# Reading the interface between a minibinder and a CYTH domain

The starting design is a 67-residue minibinder with three helices, modelled against a CYTH domain-containing protein from Alphaproteobacteria.

Target: MELPKYALFEHERRFLVDPARCPPLDGAAMVRIEDLYIVATRLRLRRVTGAGAAPVYKLCRKYLSDDPVSAPITNLYLTAEEFAQLDVLPGNRISKCRYRIDGFGLDVFEGRHAGLIIAEIEAPTQAAVLAQMMPGWAMREVTGDPAYSGAELARTA

Starting binder: MRELTEEEKRINEENFKDLEELGKKLNKSAAELLSEVFEYLPPEFDEIGAILKYAKEYFEKKLAEAS

Predicted structure:
Amino acid sequence: MELPKYALFEHERRFLVDPARCPPLDGAAMVRIEDLYIVATRLRLRRVTGAGAAPVYKLCRKYLSDDPVSAPITNLYLTAEEFAQLDVLPGNRISKCRYRIDGFGLDVFEGRHAGLIIAEIEAPTQAAVLAQMMPGWAMREVTGDPAYSGAELARTA
Amino acid sequence: MRELTEEEKRINEENFKDLEELGKKLNKSAAELLSEVFEYLPPEFDEIGAILKYAKEYFEKKLAEAS
Repeated sequence: MELPKYALFEHERRFLVDPARCPPLDGAAMVRIEDLYIVATRLRLRRVTGAGAAPVYKLCRKYLSDDPVSAPITNLYLTAEEFAQLDVLPGNRISKCRYRIDGFGLDVFEGRHAGLIIAEIEAPTQAAVLAQMMPGWAMREVTGDPAYSGAELARTA
Repeated sequence: MRELTEEEKRINEENFKDLEELGKKLNKSAAELLSEVFEYLPPEFDEIGAILKYAKEYFEKKLAEAS
């Protein structure tokens, strides 16, 4: 598939976190992330709140990629009103708290996925993200594993 | 982040409804049509209102060409 002209590449690796080794989360910067994966599309509507900042609203589309580490994405930042107009669409919802630790975003899931912690790290280039060593608190890498995609987790939430 | 005017809100709502009607003819939801146009977006479309208008015009044209 040809890349859309204006999509940006996201270079990202994801790790399943060992709950017994999880770094301390109290005191780390935290945001709440609420996602809607809009049914029958590749669109994700996201609201991010917390950390003493104004809410952030985004609409993201990930494009197909043969490379599990690097995929093109389009991110549109939305006003609160634009978000509200889209937030009524049918889809699968999931929420999590994201903690910033050592350059990683550790996503702590609640509800049906309570106990699941996934760490994500991004870098400006594929080479930089591939150079990242697996953190000592991680059980295994789940980059590109469909069972741990946001869309699949939202579907089974 | 800028606020939408009342006119912009009305236009966005109208364009979304038009996209829903187009979707009925194409057996797809408005959200599916919106998602499809992301494959073709020009760089100046960085607001959802512009994308909704583009999607409406794009699928109106596709239906006209099929008739």

The binder's second helix lies across target strand residues L43, L59 and R61, while its third meets target L76, L78 and E82. Its N-terminus and first helix run along target Y77 to L89, and a loop reaches target Y6.

Nothing here was made or tested; all structures and binding effects are predictions. Each round changes the parent, the best binder so far.

## Contacts across the three helices

What would you expect from F38->L, E39->D and I48->V together? Binder F38 rests on target L43, L59, R61, T74 and L76, E39 forms a salt bridge with target R61, and I48 touches target L78 and E82.

Expect weaker binding. No reliable pose emerges. Shrinking two hydrophobic side chains may leave gaps, but the three effects cannot be separated.

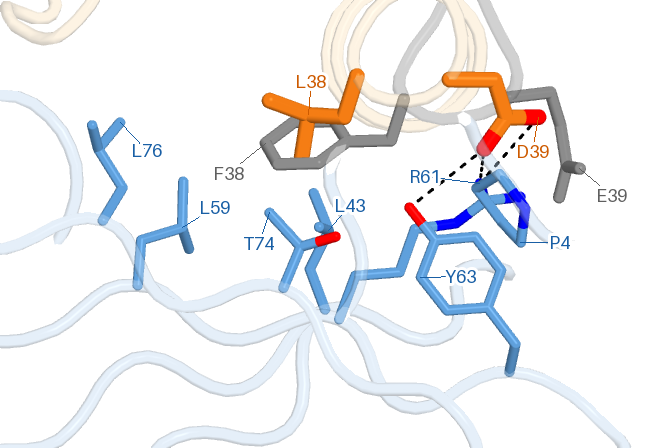
F38->L and E39->D near target L43, L59, R61 and L76, with old side chains gray, new ones orange and target residues blue. Only one of the repeated predictions is pictured each time, with dashes for its possible hydrogen bonds; the text follows the consensus of the predictions, so the two can differ.

How would K9->R, F16->K and P43->L affect complex formation? These binder residues touch target E81, L89 and Y6, respectively.

It is predicted to be strongly disfavoured, and the model cannot place the binder with confidence. Putting a charge against target L89 is one plausible cause.

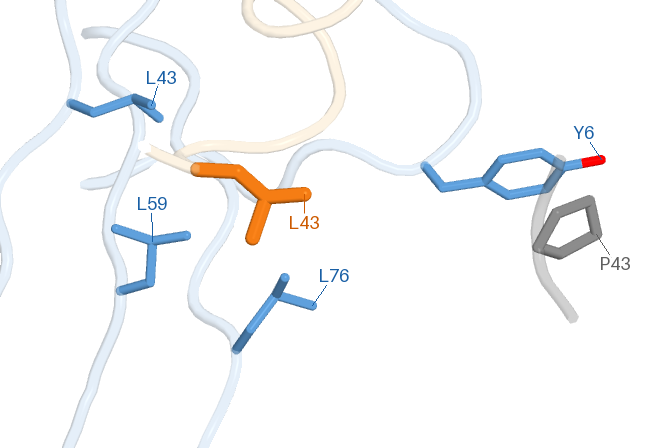
P43->L laid onto the parent's pose, with target Y6, L43, L59 and L76.

Is A31->L beneficial, detrimental or neutral? Binder A31 only grazes target I38, T41, L43 and L89.

It is predicted to be highly detrimental, with no dependable pose. The surroundings are largely hydrophobic, but may leave too little room for leucine.

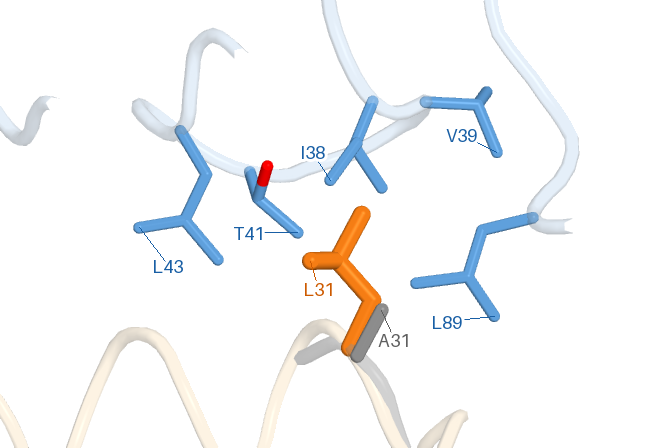
A31->L laid onto the parent's pose, among target I38, T41, L43 and L89.

## Helix 2 and the target's strands

Does E39->D alone help or hurt? Binder E39 lies against target R61 and pairs with its charge.

It helps predicted binding greatly and becomes the parent. D39 keeps the salt bridge, and binder L34 gains contact with target L43. The shorter acid may let the helix sit more snugly. This points to the other two changes, or the combination, for the first round's loss.

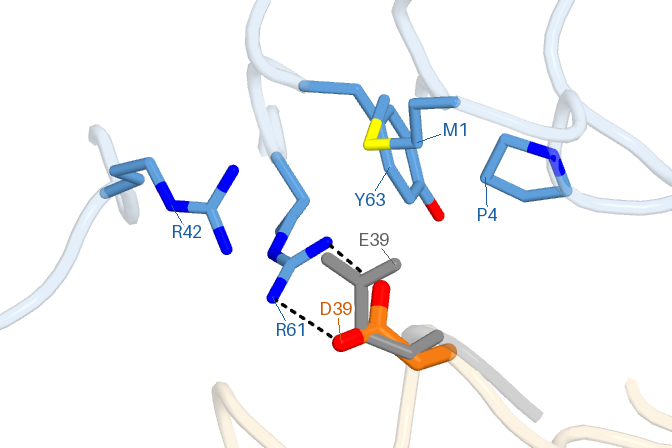
E39->D beside target R42, R61 and Y63.

Can S35->D be regarded as beneficial? Binder S35 touches target T41 and L43, and its backbone hydrogen-bonds to target R61.

Yes, the predicted gain is large, and it is carried forward. D35 retains those contacts, adding a salt bridge to target R61 and a hydrogen bond to the backbone of target R42. A short carboxylate appears well matched to this arginine-rich patch.

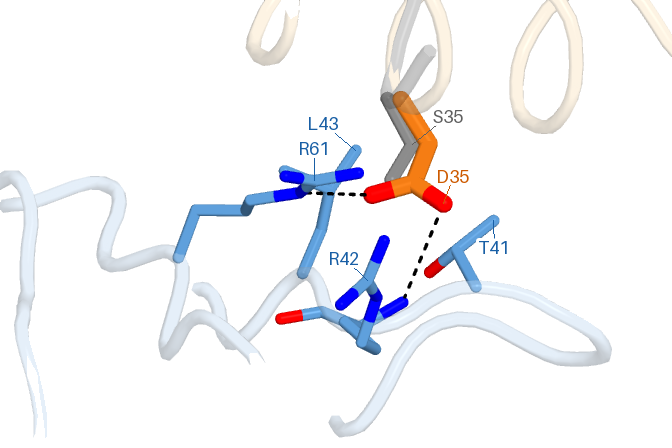
S35->D with target T41, R42, L43 and R61.

## Helix 1, the loop and position 31

Is N12->A predicted to strengthen or weaken binding? Binder N12 makes a backbone hydrogen bond to target Q85.

It is predicted to weaken binding sharply. A12 touches target Q85 and V88 without that bond, and binder M1 leaves target Y77, L78 and T79. The N-terminal segment seems to shift, and new contacts, including one from binder N15 to target Q85, apparently do not compensate.

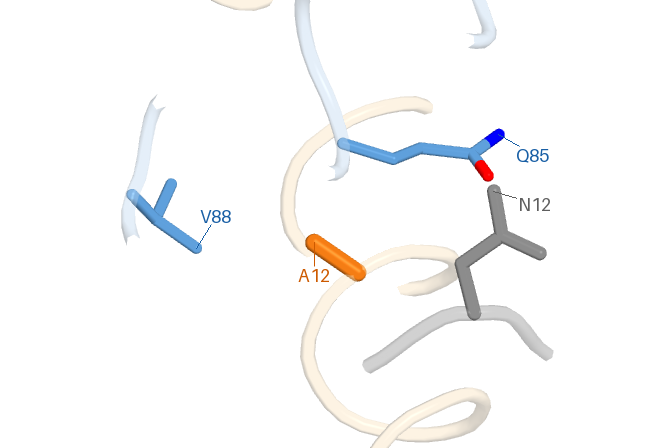
N12->A near target Q85 and V88, with the old binder laid onto the new pose.

What would you expect from F45->L? The backbone of binder F45 hydrogen-bonds to target Y6.

Expect roughly unchanged binding, so the parent stays. L45 keeps the bond, which presumably does not need an aromatic side chain.

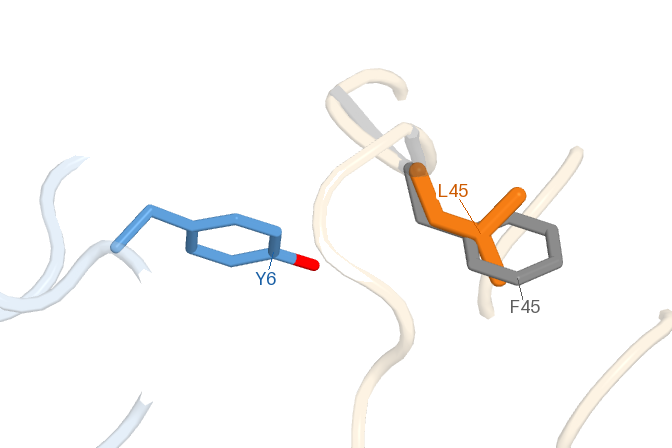
F45->L beside target Y6.

How would A31->Y affect complex formation? Binder A31 still sits just at the edge of contact with target I38, T41, L43 and L89.

It is predicted to be heavily disfavoured, although Y31 reaches target I38, V39, T41, L89 and P90. More contact need not mean a better fit: like leucine, tyrosine may keep helix 2 from seating properly.

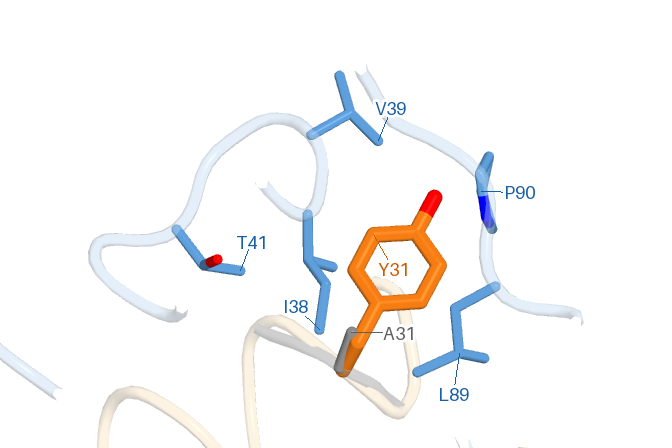
A31->Y among target I38, V39, T41, L89 and P90.

## Helix 3, helix 2 and the segments around them

Are P43->E, E47->Q and I48->L together beneficial, detrimental or neutral? Binder P43 touches target K5 and bonds through its backbone to target Y6. Binder E47 skims target L76, and I48 meets target L76, L78 and E82.

They are predicted to be beneficial, and all three enter the parent. L48 trades target L78 for L86, while E43 and Q47 make only marginal contact. Binder D35 now also touches target R42, and binder E44 meets target Y6. Leucine may fit the hydrophobic patch better, though no single change can be credited.

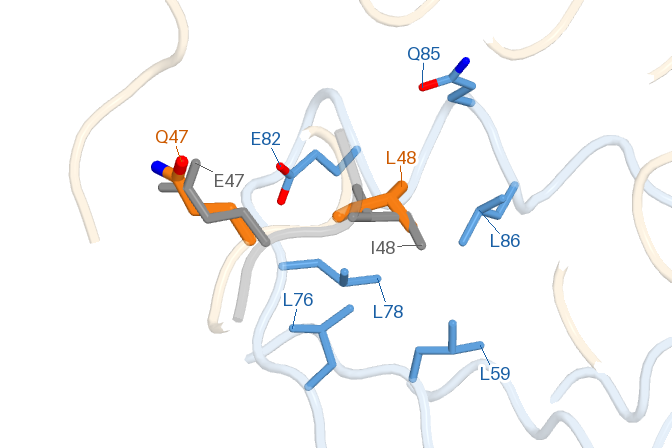
I48->L and E47->Q near target L76, L78, E82 and L86.

Does combining L4->Q, D35->E and F45->V help or hurt? Binder L4 rests on target T79 and E82, D35 bonds to target R42 and R61, and F45 brushes target L76.

It hurts predicted binding badly. E35 keeps the salt bridge but loses the backbone bond to target R61. Binder Q4 hydrogen-bonds to target T79 and binder R2 pairs with target E82, but binder M1 loses its contacts. Either the longer acid or the rearranged N-terminus could be responsible.

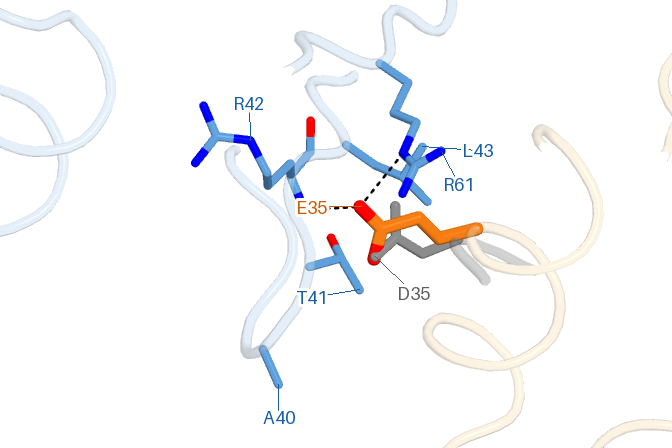
D35->E with target T41, R42, L43 and R61.

Can L34->M be regarded as beneficial? Binder L34 leans on target L43.

No, it is predicted to be inconsequential and is not kept. M34 touches target L86 instead, while binder D35 and I51 each lose a packing contact. One hydrophobic side chain seems able to stand in for another here.

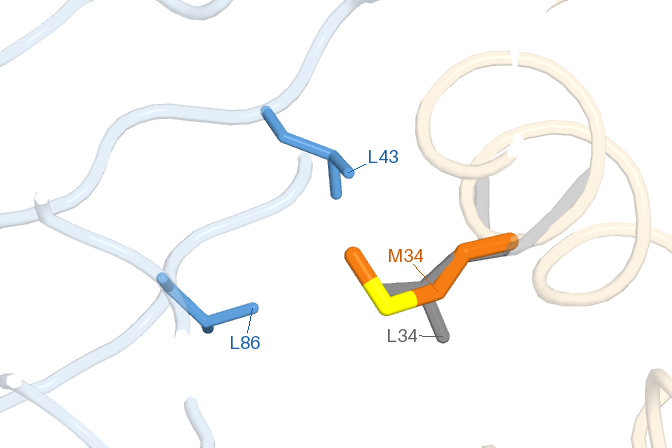
L34->M with target L43 and L86.

Are D35->S, E44->T and G49->R predicted to strengthen or weaken binding? Binder D35 engages target T41, R42, L43 and R61, E44 touches target Y6, and G49 lies near target E82.

They are predicted to weaken it greatly, leaving no trustworthy pose. Undoing the earlier gain at position 35 probably contributes, and arginine may be too bulky for a glycine's place.

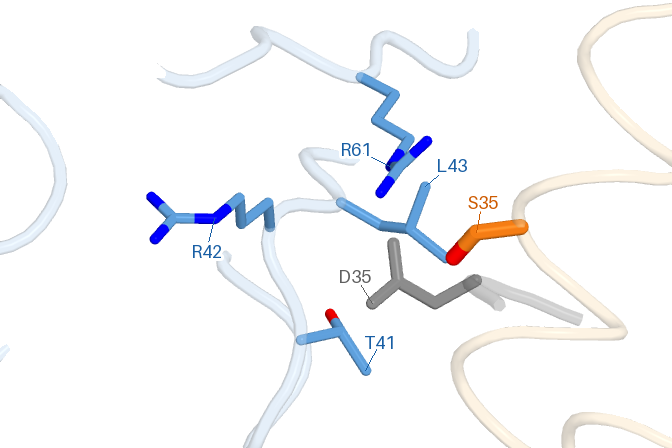
D35->S beside target T41, R42, L43 and R61.

What would you expect from L48->K? Binder L48 nestles against target L76, E82 and L86.

Expect much weaker binding. K48 touches only target Y77, while binder L4 loses target E82 and binder N12 loses its bond to target Q85. Despite the nearby acid, a charge probably cannot settle between the target's leucines, so the binder shifts.

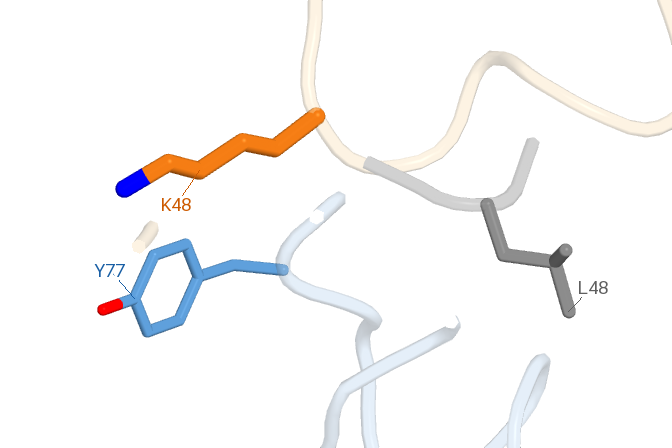
L48->K near target Y77, with the old binder laid onto the new pose.

How would D35->S, D39->E and L41->P affect complex formation? Binder D35 and D39 both form salt bridges with target R61, D39 also pairs with target R42, and binder L41 touches target Y6.

It is predicted to be disfavoured. S35 offers target R61 a hydrogen bond without a charge, E39 pairs with R61 but not R42, and binder P41 touches target K5 and Y6. Reversing two earlier gains likely explains the loss, though the proline's share is unknown.

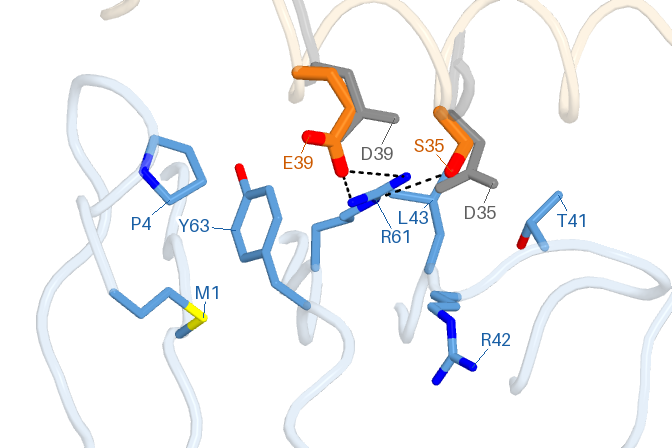
D35->S and D39->E near target T41, R42, R61 and Y63.

Are N12->P, F16->I and L34->E together beneficial, detrimental or neutral? Binder N12 bonds to target Q85, F16 covers target L89, and L34 contacts target L43.

They are predicted to be very detrimental, and no credible pose is found. Proline can break a helix and glutamate is a poor partner for leucine, so several causes are possible.

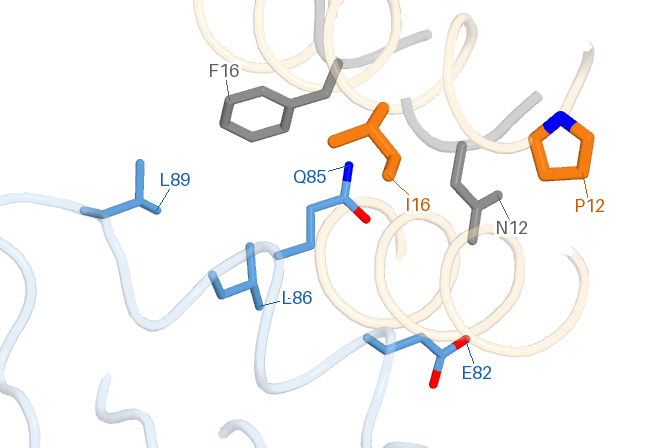
F16->I and N12->P laid onto the parent's pose, near target Q85, L86 and L89.

## The rim near target Y6 and Q85

Does E44->W help or hurt? Binder E44 lies against target Y6.

Neither, by prediction, and the parent stands. W44 extends to target T74, N75 and L76 as well as Y6. The contacts do not explain why this brings no gain.

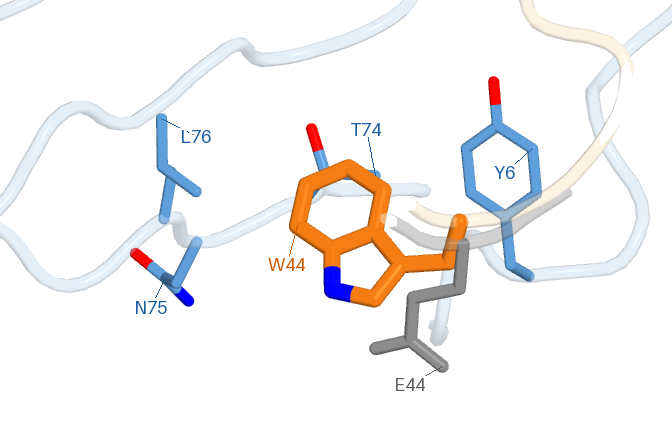
E44->W with target Y6, T74, N75 and L76.

Can E13->S be regarded as beneficial? Binder E13 makes only glancing contact with target Q85.

No, its predicted effect is negligible, and it is set aside. S13 is just as peripheral, suggesting that the charge contributes little.

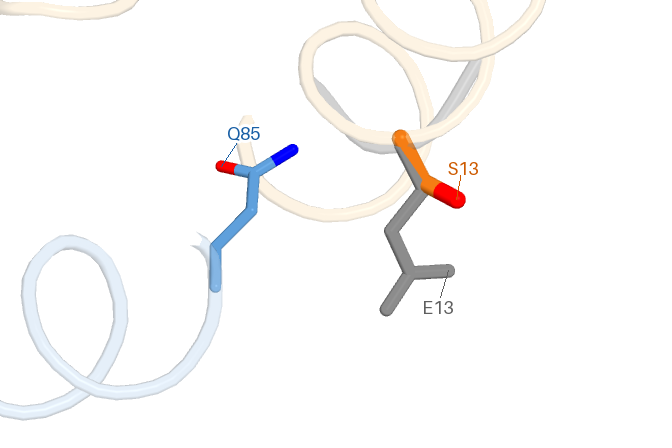
E13->S near target Q85.

Is E13->I predicted to strengthen or weaken binding? It replaces the same glutamate at the fringe of target Q85.

Neither; predicted binding stays about the same, and E13 remains. I13 hardly reaches the target, and binder E3 moves away from like-charged target E81 without evident benefit. Position 13 appears to tolerate varied chemistry.

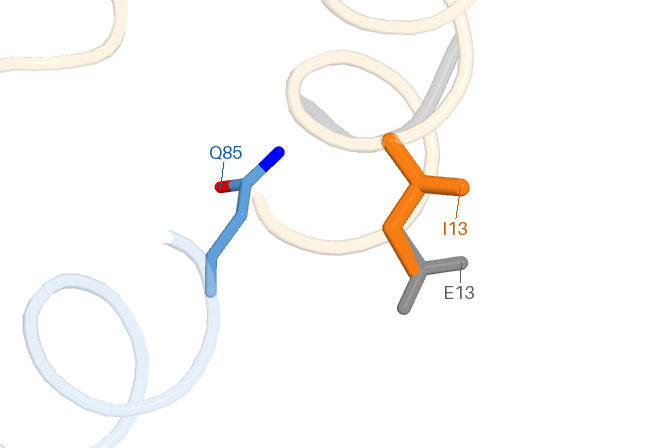
E13->I near target Q85.

What would you expect from E43->Y? Binder E43 scarcely reaches target Y6.

Expect roughly unchanged binding, so it is not adopted. Y43 gets no better hold on target Y6, and binder I51 loses target L76. This loop position probably lies too far out for a ring to help.

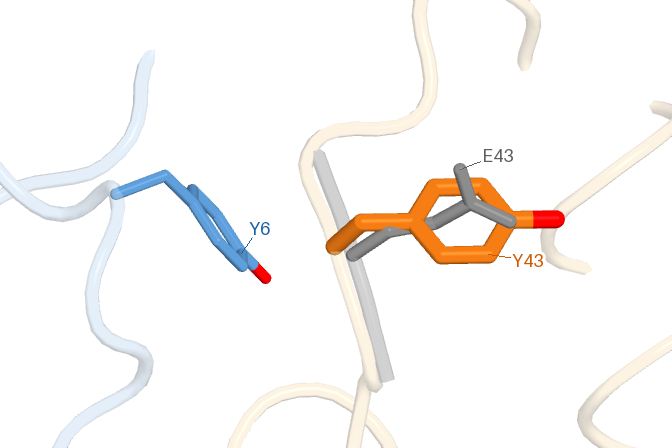
E43->Y near target Y6.

## What the target wants

The best design carries S35->D, E39->D, P43->E, E47->Q and I48->L. It has a confidently modelled interface and is predicted to bind far better than the start.

Final binder: MRELTEEEKRINEENFKDLEELGKKLNKSAAELLDEVFDYLPEEFDQLGAILKYAKEYFEKKLAEAS

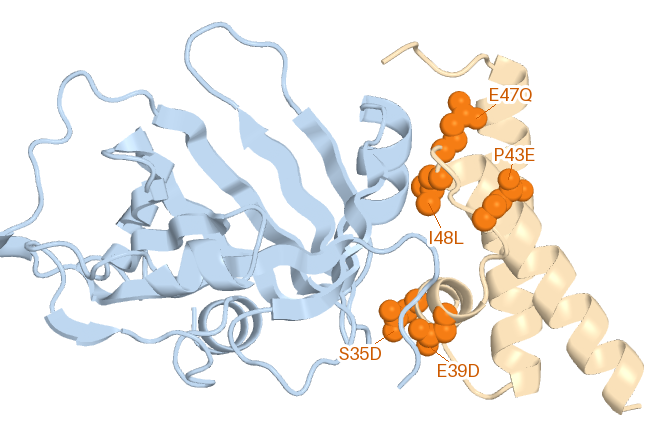
The final complex, with the target pale blue, the binder pale orange and the changed side chains as orange spheres.

The predictions most clearly favour aspartates at binder positions 35 and 39, facing target R42 and R61. They also favour a hydrophobic residue at 48 against target L76 and L86, a small alanine at 31, and asparagine at 12 beside target Q85. Binder position 34 accepts leucine or methionine. Binder F16 on target L89 and F38 on target L43, R61 and T74 look worth keeping, though neither was changed alone.

The predictions argue against bulk at binder position 31, lysine at 48 and, more tentatively, changes that pull binder M1 off target Y77 to T79. Binder positions 13, 43, 44 and 45 tolerate the single changes tried but show no predicted gain from them.